A glutamate in a loop of the target, a bacterial gluconate 2-dehydrogenase subunit 3 family protein, places a negative charge beside a largely hydrophobic helical surface. A 126-residue nanobody reaches both features with its third complementarity-determining region, CDR3.

Target sequence: MTESEMQKALDAALSRRRFLAGVALHGGALVAMQLPRTVRAAMTQSTPQVFTALEWRSIEAVTFRILPSQDGAGAREAQCINFIDKALAHEEAAMLPIYRAGIPALKAVATARHGKDFPELEGGQQDALLVSLQDGVAEGWSEADLPSSDFFETLRIHTLIGFLADPSYGGNRDYVGWKWVGYPGPRHSEGGYSPAQMIGKAPIHPIWKGR

Starting nanobody: AVQLQASGGGFVQPGGSLRLSCAASGFTFSSFYMGWFRQAPGKEREFVSAISNSGGSTYYADSVKGRFTISRDNSKNTVYLQMNSLRAEDTATYYCARRDSQFHIFVGTMEFYSVWGQGTQVTVSS

Here is the predicted structure of the unmutated complex.
């Protein structure tokens, strides 16, 4: 627990530095987090817009392994699944086919390995399966036109965006992601924010360390 | 296989111009945001510019804004970086990258780019 948690904190600090640099470099947009106000009342409710109940449950389970709860902050607390569902109805609509193809393929691998759908696997089984998708070596992956690694990377990136984006996009519930990284939010003082106020931690789950 | 091939680098005097190209293959190019990053010797790779999948939105690091222009031609599966008014501090290896999200937030965060070209060297020296 302690060594792995220390490594996650270090990886998060490195990613946070690059993340903050990206935000700062967008100049003026909230800089990069600023969204057209028309998206504002983004649906923070958990009602699915594009996922079926089964699809939602499957993807939610994946997000929980990608960004597990640590000190009350993770994909579950941030409602990253809600971000992904809402984004697929809007900004990420072109990516919906990846989910439509990848979810049944994920089920096929889980069933072949353990006789159960992905959400019903134990956490260690889920992690091992996801590593095999990331590495492109999952036996039973049923999609010829969608590499399992592309499916995994899409989920990883969408999960992380859901954790850190403005809550109006449906994730980052109760500002849990911003609090975790120490970002004061878009309403921090009139003069903006200092680089030191943006220092925090972004726990990038070790699942991608093997790359 | 998914590949990105950057080209167009070279040696140029300060104030000069170069145009970088990045040819993409193995994926539906028009579905992805594309970005340019650069890495000077001894420094971390840094964001330069990004462009939306349609080309309708463009993004620039403050250090290059007004001097560099990103564009794309989806019929040629190619993204470009026009670099004008080059300075010594622009010397770096320039990399193109594919972003696995169309979300317009965090476009400068390199951890959200999953496919990278090998890079092309740009050297600005008098």

Nothing here is measured in a laboratory; structures and outcomes alike are computed predictions. Residues are numbered sequentially along each chain, not by an antibody scheme. Each candidate is made from, and compared with, the best design so far, called the parent sequence.

At the start, binder Ser101, Gln102 and Phe103 hydrogen-bond to that glutamate, Glu92. Binder Phe103, Phe106 and Phe112 rest on the helices, while binder Arg98 forms a salt bridge with target Asp150.

Taken on its own, V107Q is predicted to disfavor binding. Binder Val107 has no lasting contact with the target, yet the glutamine candidate cannot be placed reliably. The contacts do not explain the loss, and valine stays.

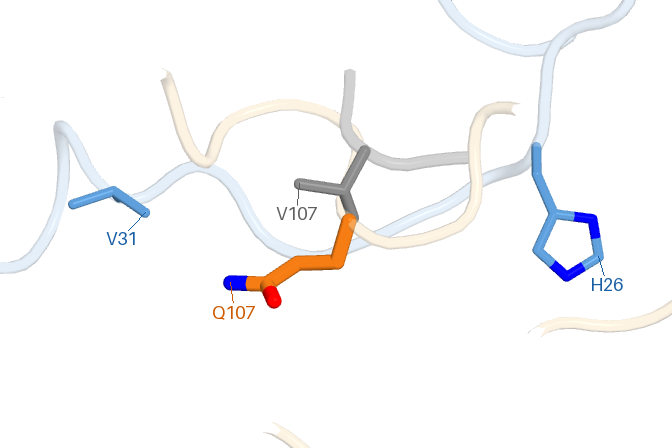
V107Q, with the old side chain gray, the new one orange and target His26 and Val31 blue. These views use one predicted model apiece and draw its polar contacts as dashes; the discussion ignores those that don't recur across predictions.

For the binder carrying S101P, predicted association is strongly disfavored relative to the parent sequence. Serine hydrogen-bonds to target Glu92, whereas proline has neither a hydroxyl nor a backbone NH to donate and also restricts the loop. Either effect could explain why no dependable complex emerges.

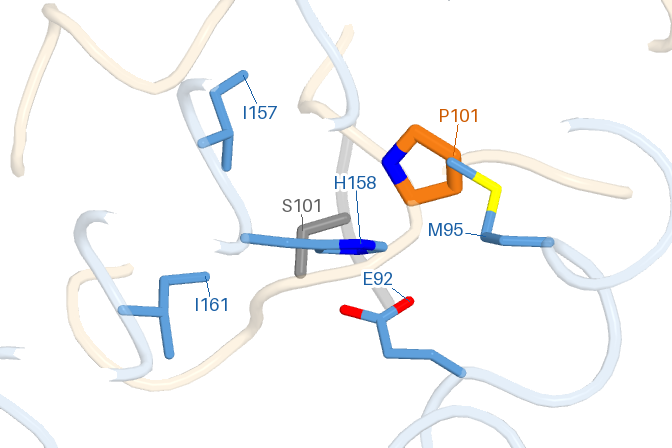
S101P, overlaid on the parent's pose, near target Glu92, Met95 and Ile157.

In the calculation, F103H appears to compromise binding severely. Binder Phe103 nestles among target Phe83, Glu91, Glu92, Ile161 and Tyr169. The smaller, more polar histidine probably suits the hydrophobic walls of this pocket poorly, although its own position is uncertain.

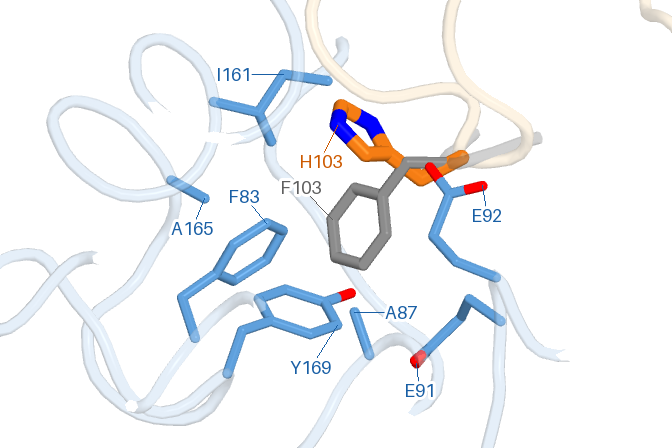
F103H, overlaid on the parent's pose, among target Phe83, Ile161 and Tyr169.

The M110P candidate is expected to bind about as well as the parent sequence. Neither methionine nor proline engages the target steadily here, which may explain the tolerance. With nothing gained, methionine is retained.

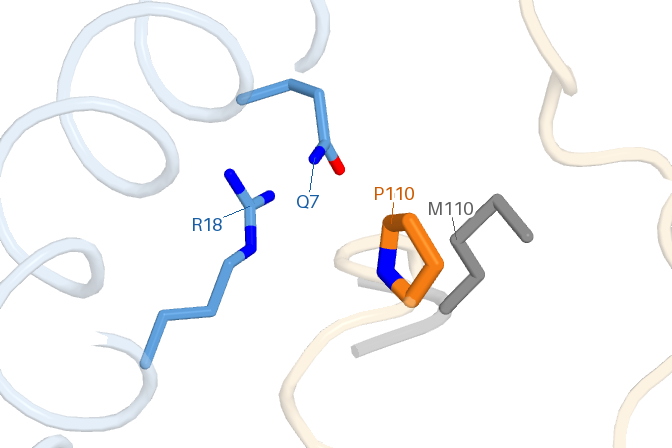
M110P, shown with target Gln7 and Arg18.

Relative to the parent sequence, S101K+H104S+F112L seems to disfavor modelled complex formation greatly. Binder Ser101 and His104 normally hydrogen-bond to target Glu92 and Tyr169, respectively, and binder Phe112 covers target Ile157, Leu160 and Ile161. Polar and hydrophobic contacts are thus disturbed together, and the poorly defined complex points to no single cause.

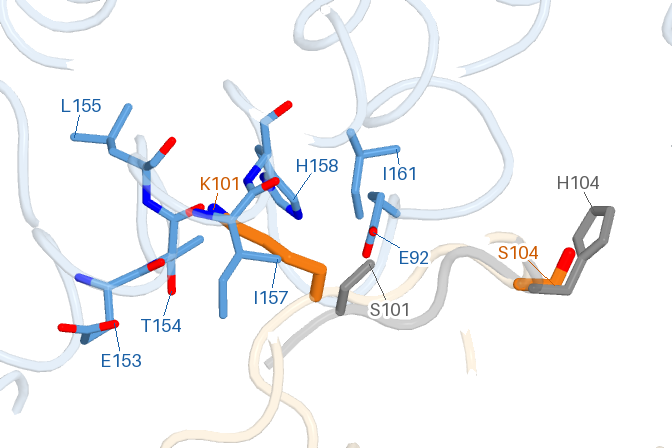
H104S and S101K, overlaid on the parent's pose, with target Glu92, Glu153 and Ile157.

Taken as a pair, F32Y+I105G is predicted to weaken binding sharply. Binder Phe32, in CDR1, only grazes target Met95, while binder Ile105 leans on target Met33. The candidate adds a hydroxyl at one position and removes a side chain at the other; it finds no clear placement, and the effects cannot be separated.

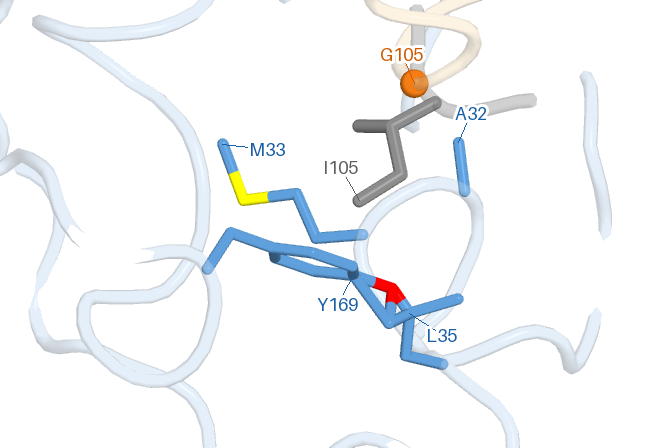
I105G, overlaid on the parent's pose, near target Ala32, Met33 and Leu35.

With S101H+Q102H+F112M, computed association falls far below that of the parent sequence. Imidazole rings replace side chains beside target Glu92, and a flexible thioether replaces the ring over target Ile157, Leu160 and Ile161. Crowding and poorer packing are both plausible, but the geometry is too uncertain to decide.

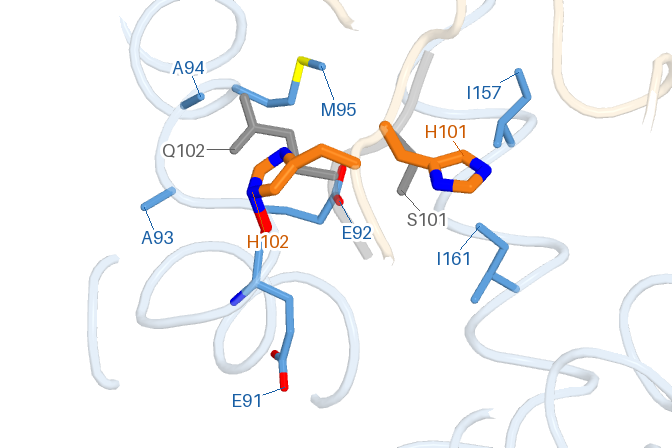
Q102H and S101H beside target Glu91, Glu92 and Met95.

By prediction, F103W+G108Q+T109S compromises binding heavily, leaving no trustworthy pose. In the parent sequence, Gly108 just brushes target His26 and binder Thr109 has no steady partner. Tryptophan may be too large for the pocket at target Phe83, though losing a flexible glycine could also matter.

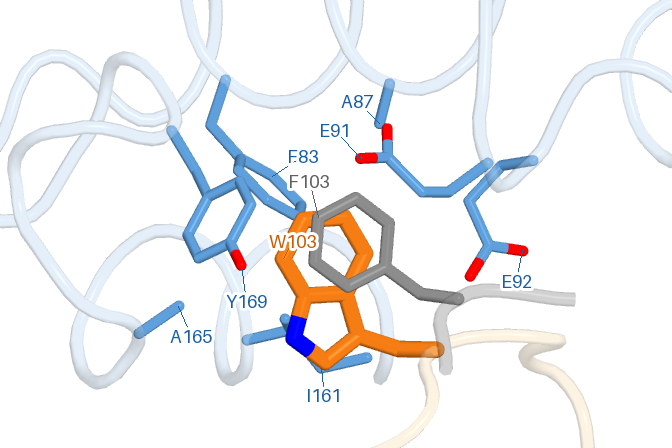
F103W among target Phe83, Glu92, Ile161 and Tyr169.

The H104Q+V107A candidate is expected to bind much worse, and its orientation is unresolved. Glutamine may fail to reproduce the hydrogen bond from binder His104 to target Tyr169. However, binder position 107 is already known to be sensitive despite lacking steady contacts, so alanine may contribute.

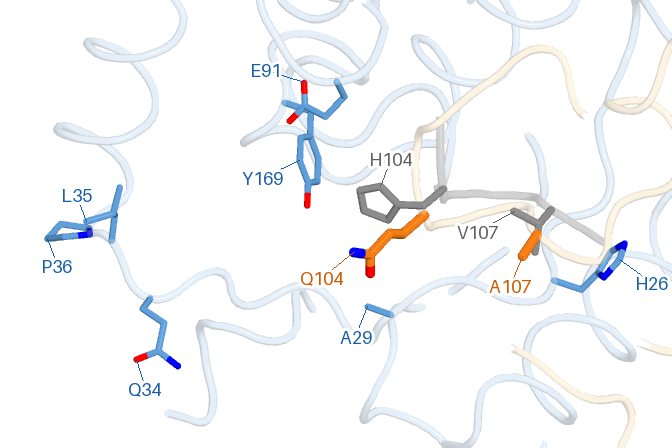
H104Q and V107A with target His26, Glu91 and Tyr169.

Compared with the parent sequence, F103Y+V107I+F112L seems to hinder modelled complex formation severely. Each replacement is conservative, but together they add a hydroxyl to the pocket-filling ring, enlarge the valine and shrink the side chain over target Leu160. No reliable structure distinguishes these effects, and the starting design remains the parent sequence.

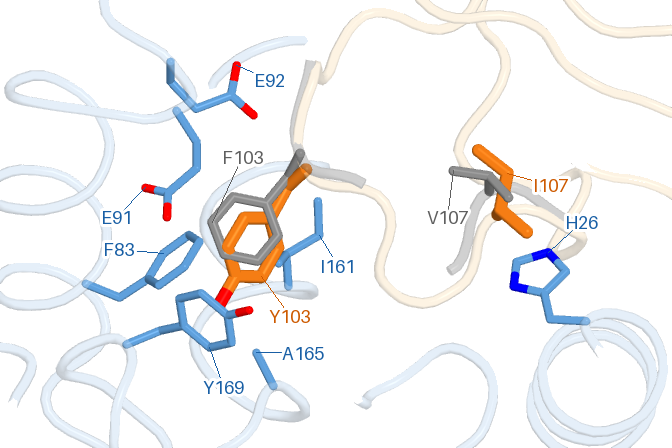
F103Y and V107I, overlaid on the parent's pose, with target His26, Phe83 and Ile161.

On its own, Q102N is predicted to favor binding greatly. The amide side chain shortens by one methylene, the backbone hydrogen bond with target Glu92 persists, and the nanobody shifts on the target. That unchanged contact does not explain the gain; asparagine may support a loop shape that fits better. This candidate becomes the parent sequence.

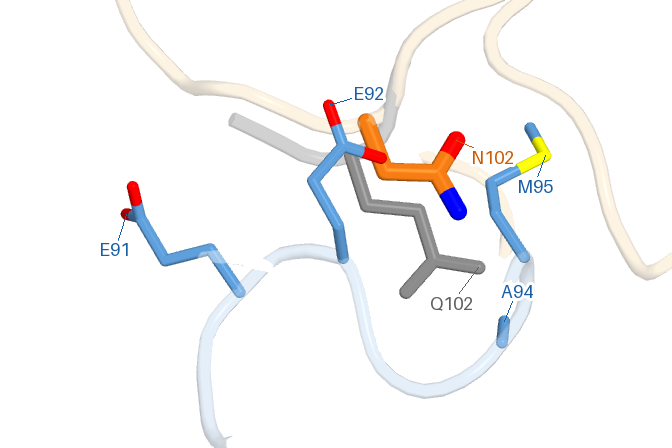
Q102N beside target Glu91, Glu92, Ala94 and Met95.

For the binder carrying D100L+F106Y, predicted association is favored over the parent sequence. Binder Asp100 lies near the like charge of target Asp150 while touching target Glu153 and Ile157. Leucine keeps the Glu153 contact and plausibly relieves repulsion. Binder Tyr106 stays on target Leu164 but gives up the phenylalanine's contacts with target Glu3, Met6 and Leu10. The pose moves again, and binder Phe103 gains packing against target Glu92. Neither replacement can be credited alone, and both are carried forward.

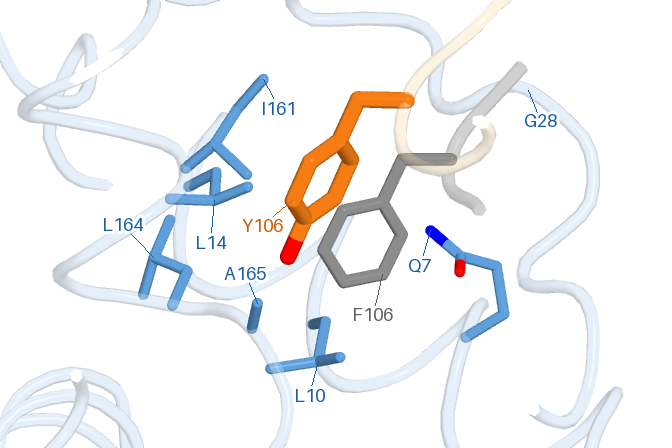
F106Y with target Leu10, Ile161 and Leu164.

As computed, F103Y+E111M+F112Y appears to impair binding severely. Both rings flanking target Ile161 acquire hydroxyls, which are costly to bury without a partner. Binder Glu111, which has a backbone hydrogen bond with target Arg156, also loses its charge. Any of these might account for the ill-defined complex, and none is kept.

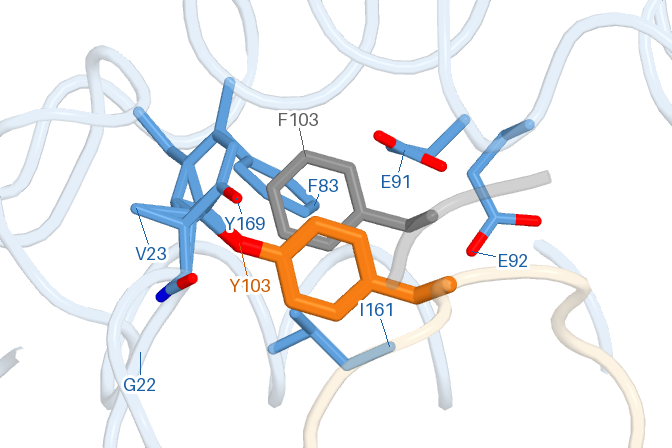
F103Y among target Val23, Phe83, Ile161 and Tyr169.

The N102F+Y106F candidate is expected to bind far worse. Binder Phe102 keeps the backbone bond and adds packing on target Glu92, Ala94 and Met95. Binder Phe106 contacts target Ile161 and Leu164 and bonds backbone to backbone with target Ala29, while binder Leu100 reaches target Ile157. However, binder Phe32 leaves target Met95, and binder His104 loses its hold on target Glu91. The new contacts apparently fail to repay those displaced.

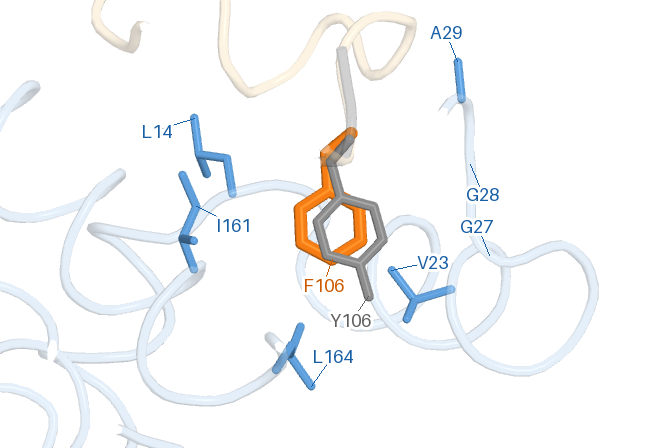
Y106F with target Ala29, Ile161 and Leu164.

Relative to the parent sequence, F32R+N102P seems to disfavor modelled complex formation strongly. Binder Phe32 by now rests on target Met95 and Ile98, a nonpolar patch ill suited to arginine. Proline could also distort the binder backbone beside target Glu92. Without a credible pose, both explanations remain inferences.

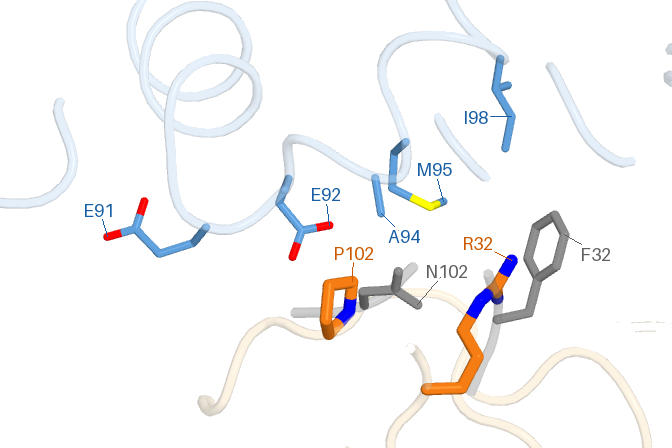
N102P and F32R near target Glu92, Met95 and Ile98.

Taken together, H104Y+M110L is predicted to reduce binding greatly. Binder His104 hydrogen-bonds to target Glu91 and Tyr169 and touches target Val31; tyrosine retains only Tyr169. The nanobody shifts, bringing its Leu100 onto target Ile157. Since binder position 110 stays out of steady contact and earlier tolerates proline, loss of the histidine is the likelier cause.

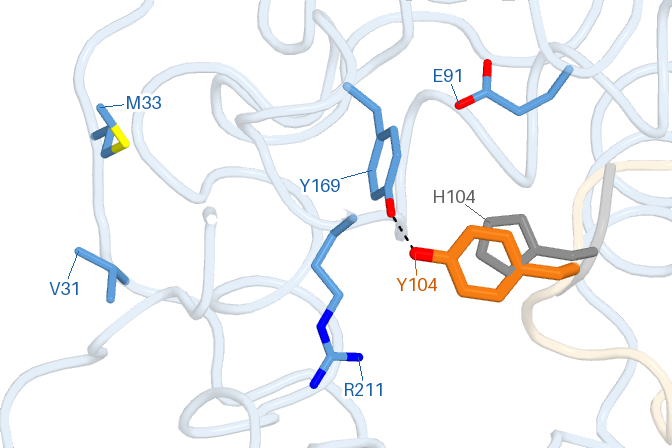
H104Y with target Val31, Glu91 and Tyr169.

For the binder carrying V107Y+T109M+F112W, computed association is far less favorable than for the parent sequence. Binder Val107 skims target Gly28, while binder Thr109 and Phe112 both meet target Val23, the ring also covering its helical patch. Every replacement adds bulk, so crowding is possible, but no settled structure confirms it.

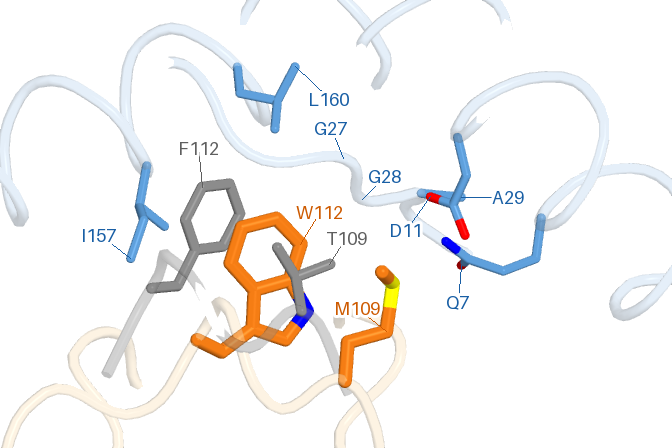
F112W and T109M with target Gly28, Ile157 and Leu160.

In the calculation, I105G+Y106F+E111S appears to boost binding. Glycine surrenders the isoleucine's contacts with target Leu30 and Ala165, while binder Phe106 extends from target Leu164 onto Ile161 and Ala165. Binder Ser111 preserves the backbone bond with target Arg156. In the shifted pose, binder Phe103 trades packing on target Glu91 and Glu92 for Ala165, and binder His104 gains a backbone bond with target Glu91. Glycine may make room for the rings, but I105G and Y106F each also occur in much poorer candidates, so the credit belongs to the combination, which is kept.

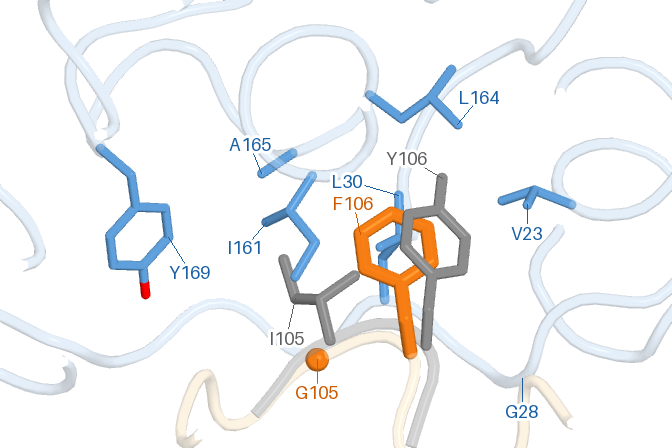
Y106F and I105G with target Leu30, Ile161, Leu164 and Ala165.

The best design overall carries D100L+Q102N+I105G+E111S, with position 106 back to phenylalanine, and is predicted to bind far better than the start, through a confidently modelled interface.

Final nanobody: AVQLQASGGGFVQPGGSLRLSCAASGFTFSSFYMGWFRQAPGKEREFVSAISNSGGSTYYADSVKGRFTISRDNSKNTVYLQMNSLRAEDTATYYCARRLSNFHGFVGTMSFYSVWGQGTQVTVSS

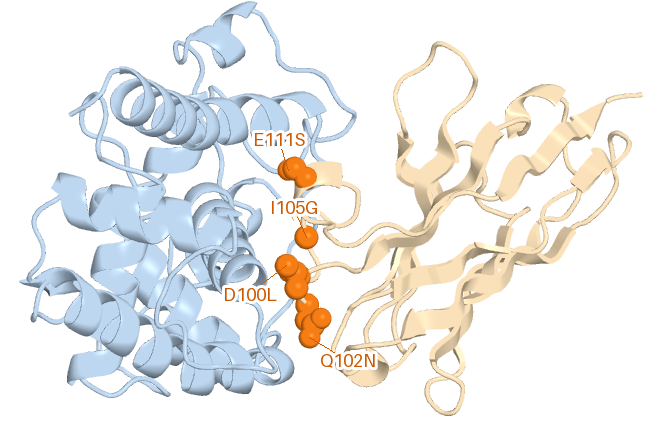
The final complex, with the target pale blue, the binder pale orange and side chains that differ from the start as orange spheres.

Against this target, the predictions favor a CDR3 that offers hydrogen bonds to the acidic loop and phenyl rings to the helices. On the polar side, binder Ser101 and Asn102 engage target Glu92, the short asparagine giving the only gain traced to a single replacement, and binder His104 links target Glu91 and Tyr169. On the hydrophobic side, binder Phe103 fills the pocket of target Phe83, Ile161, Ala165 and Tyr169, and binder Phe112 covers target Ile157, Leu160 and Ile161. Binder position 106 accepts phenylalanine or tyrosine over target Leu164, and binder Phe32 adds packing on target Met95 and Ile98.

Near target Asp150 and Glu153, the favored binder pairs a positive Arg98 with an uncharged Leu100, while serine suffices at binder position 111. The predictions argue against proline at 101, histidine at 103 and glutamine at 107. With less certainty, because the replacements come in groups, they also discourage bulky or rigid residues at 102, replacing His104, and resizing or adding hydroxyls to the rings at 103 and 112.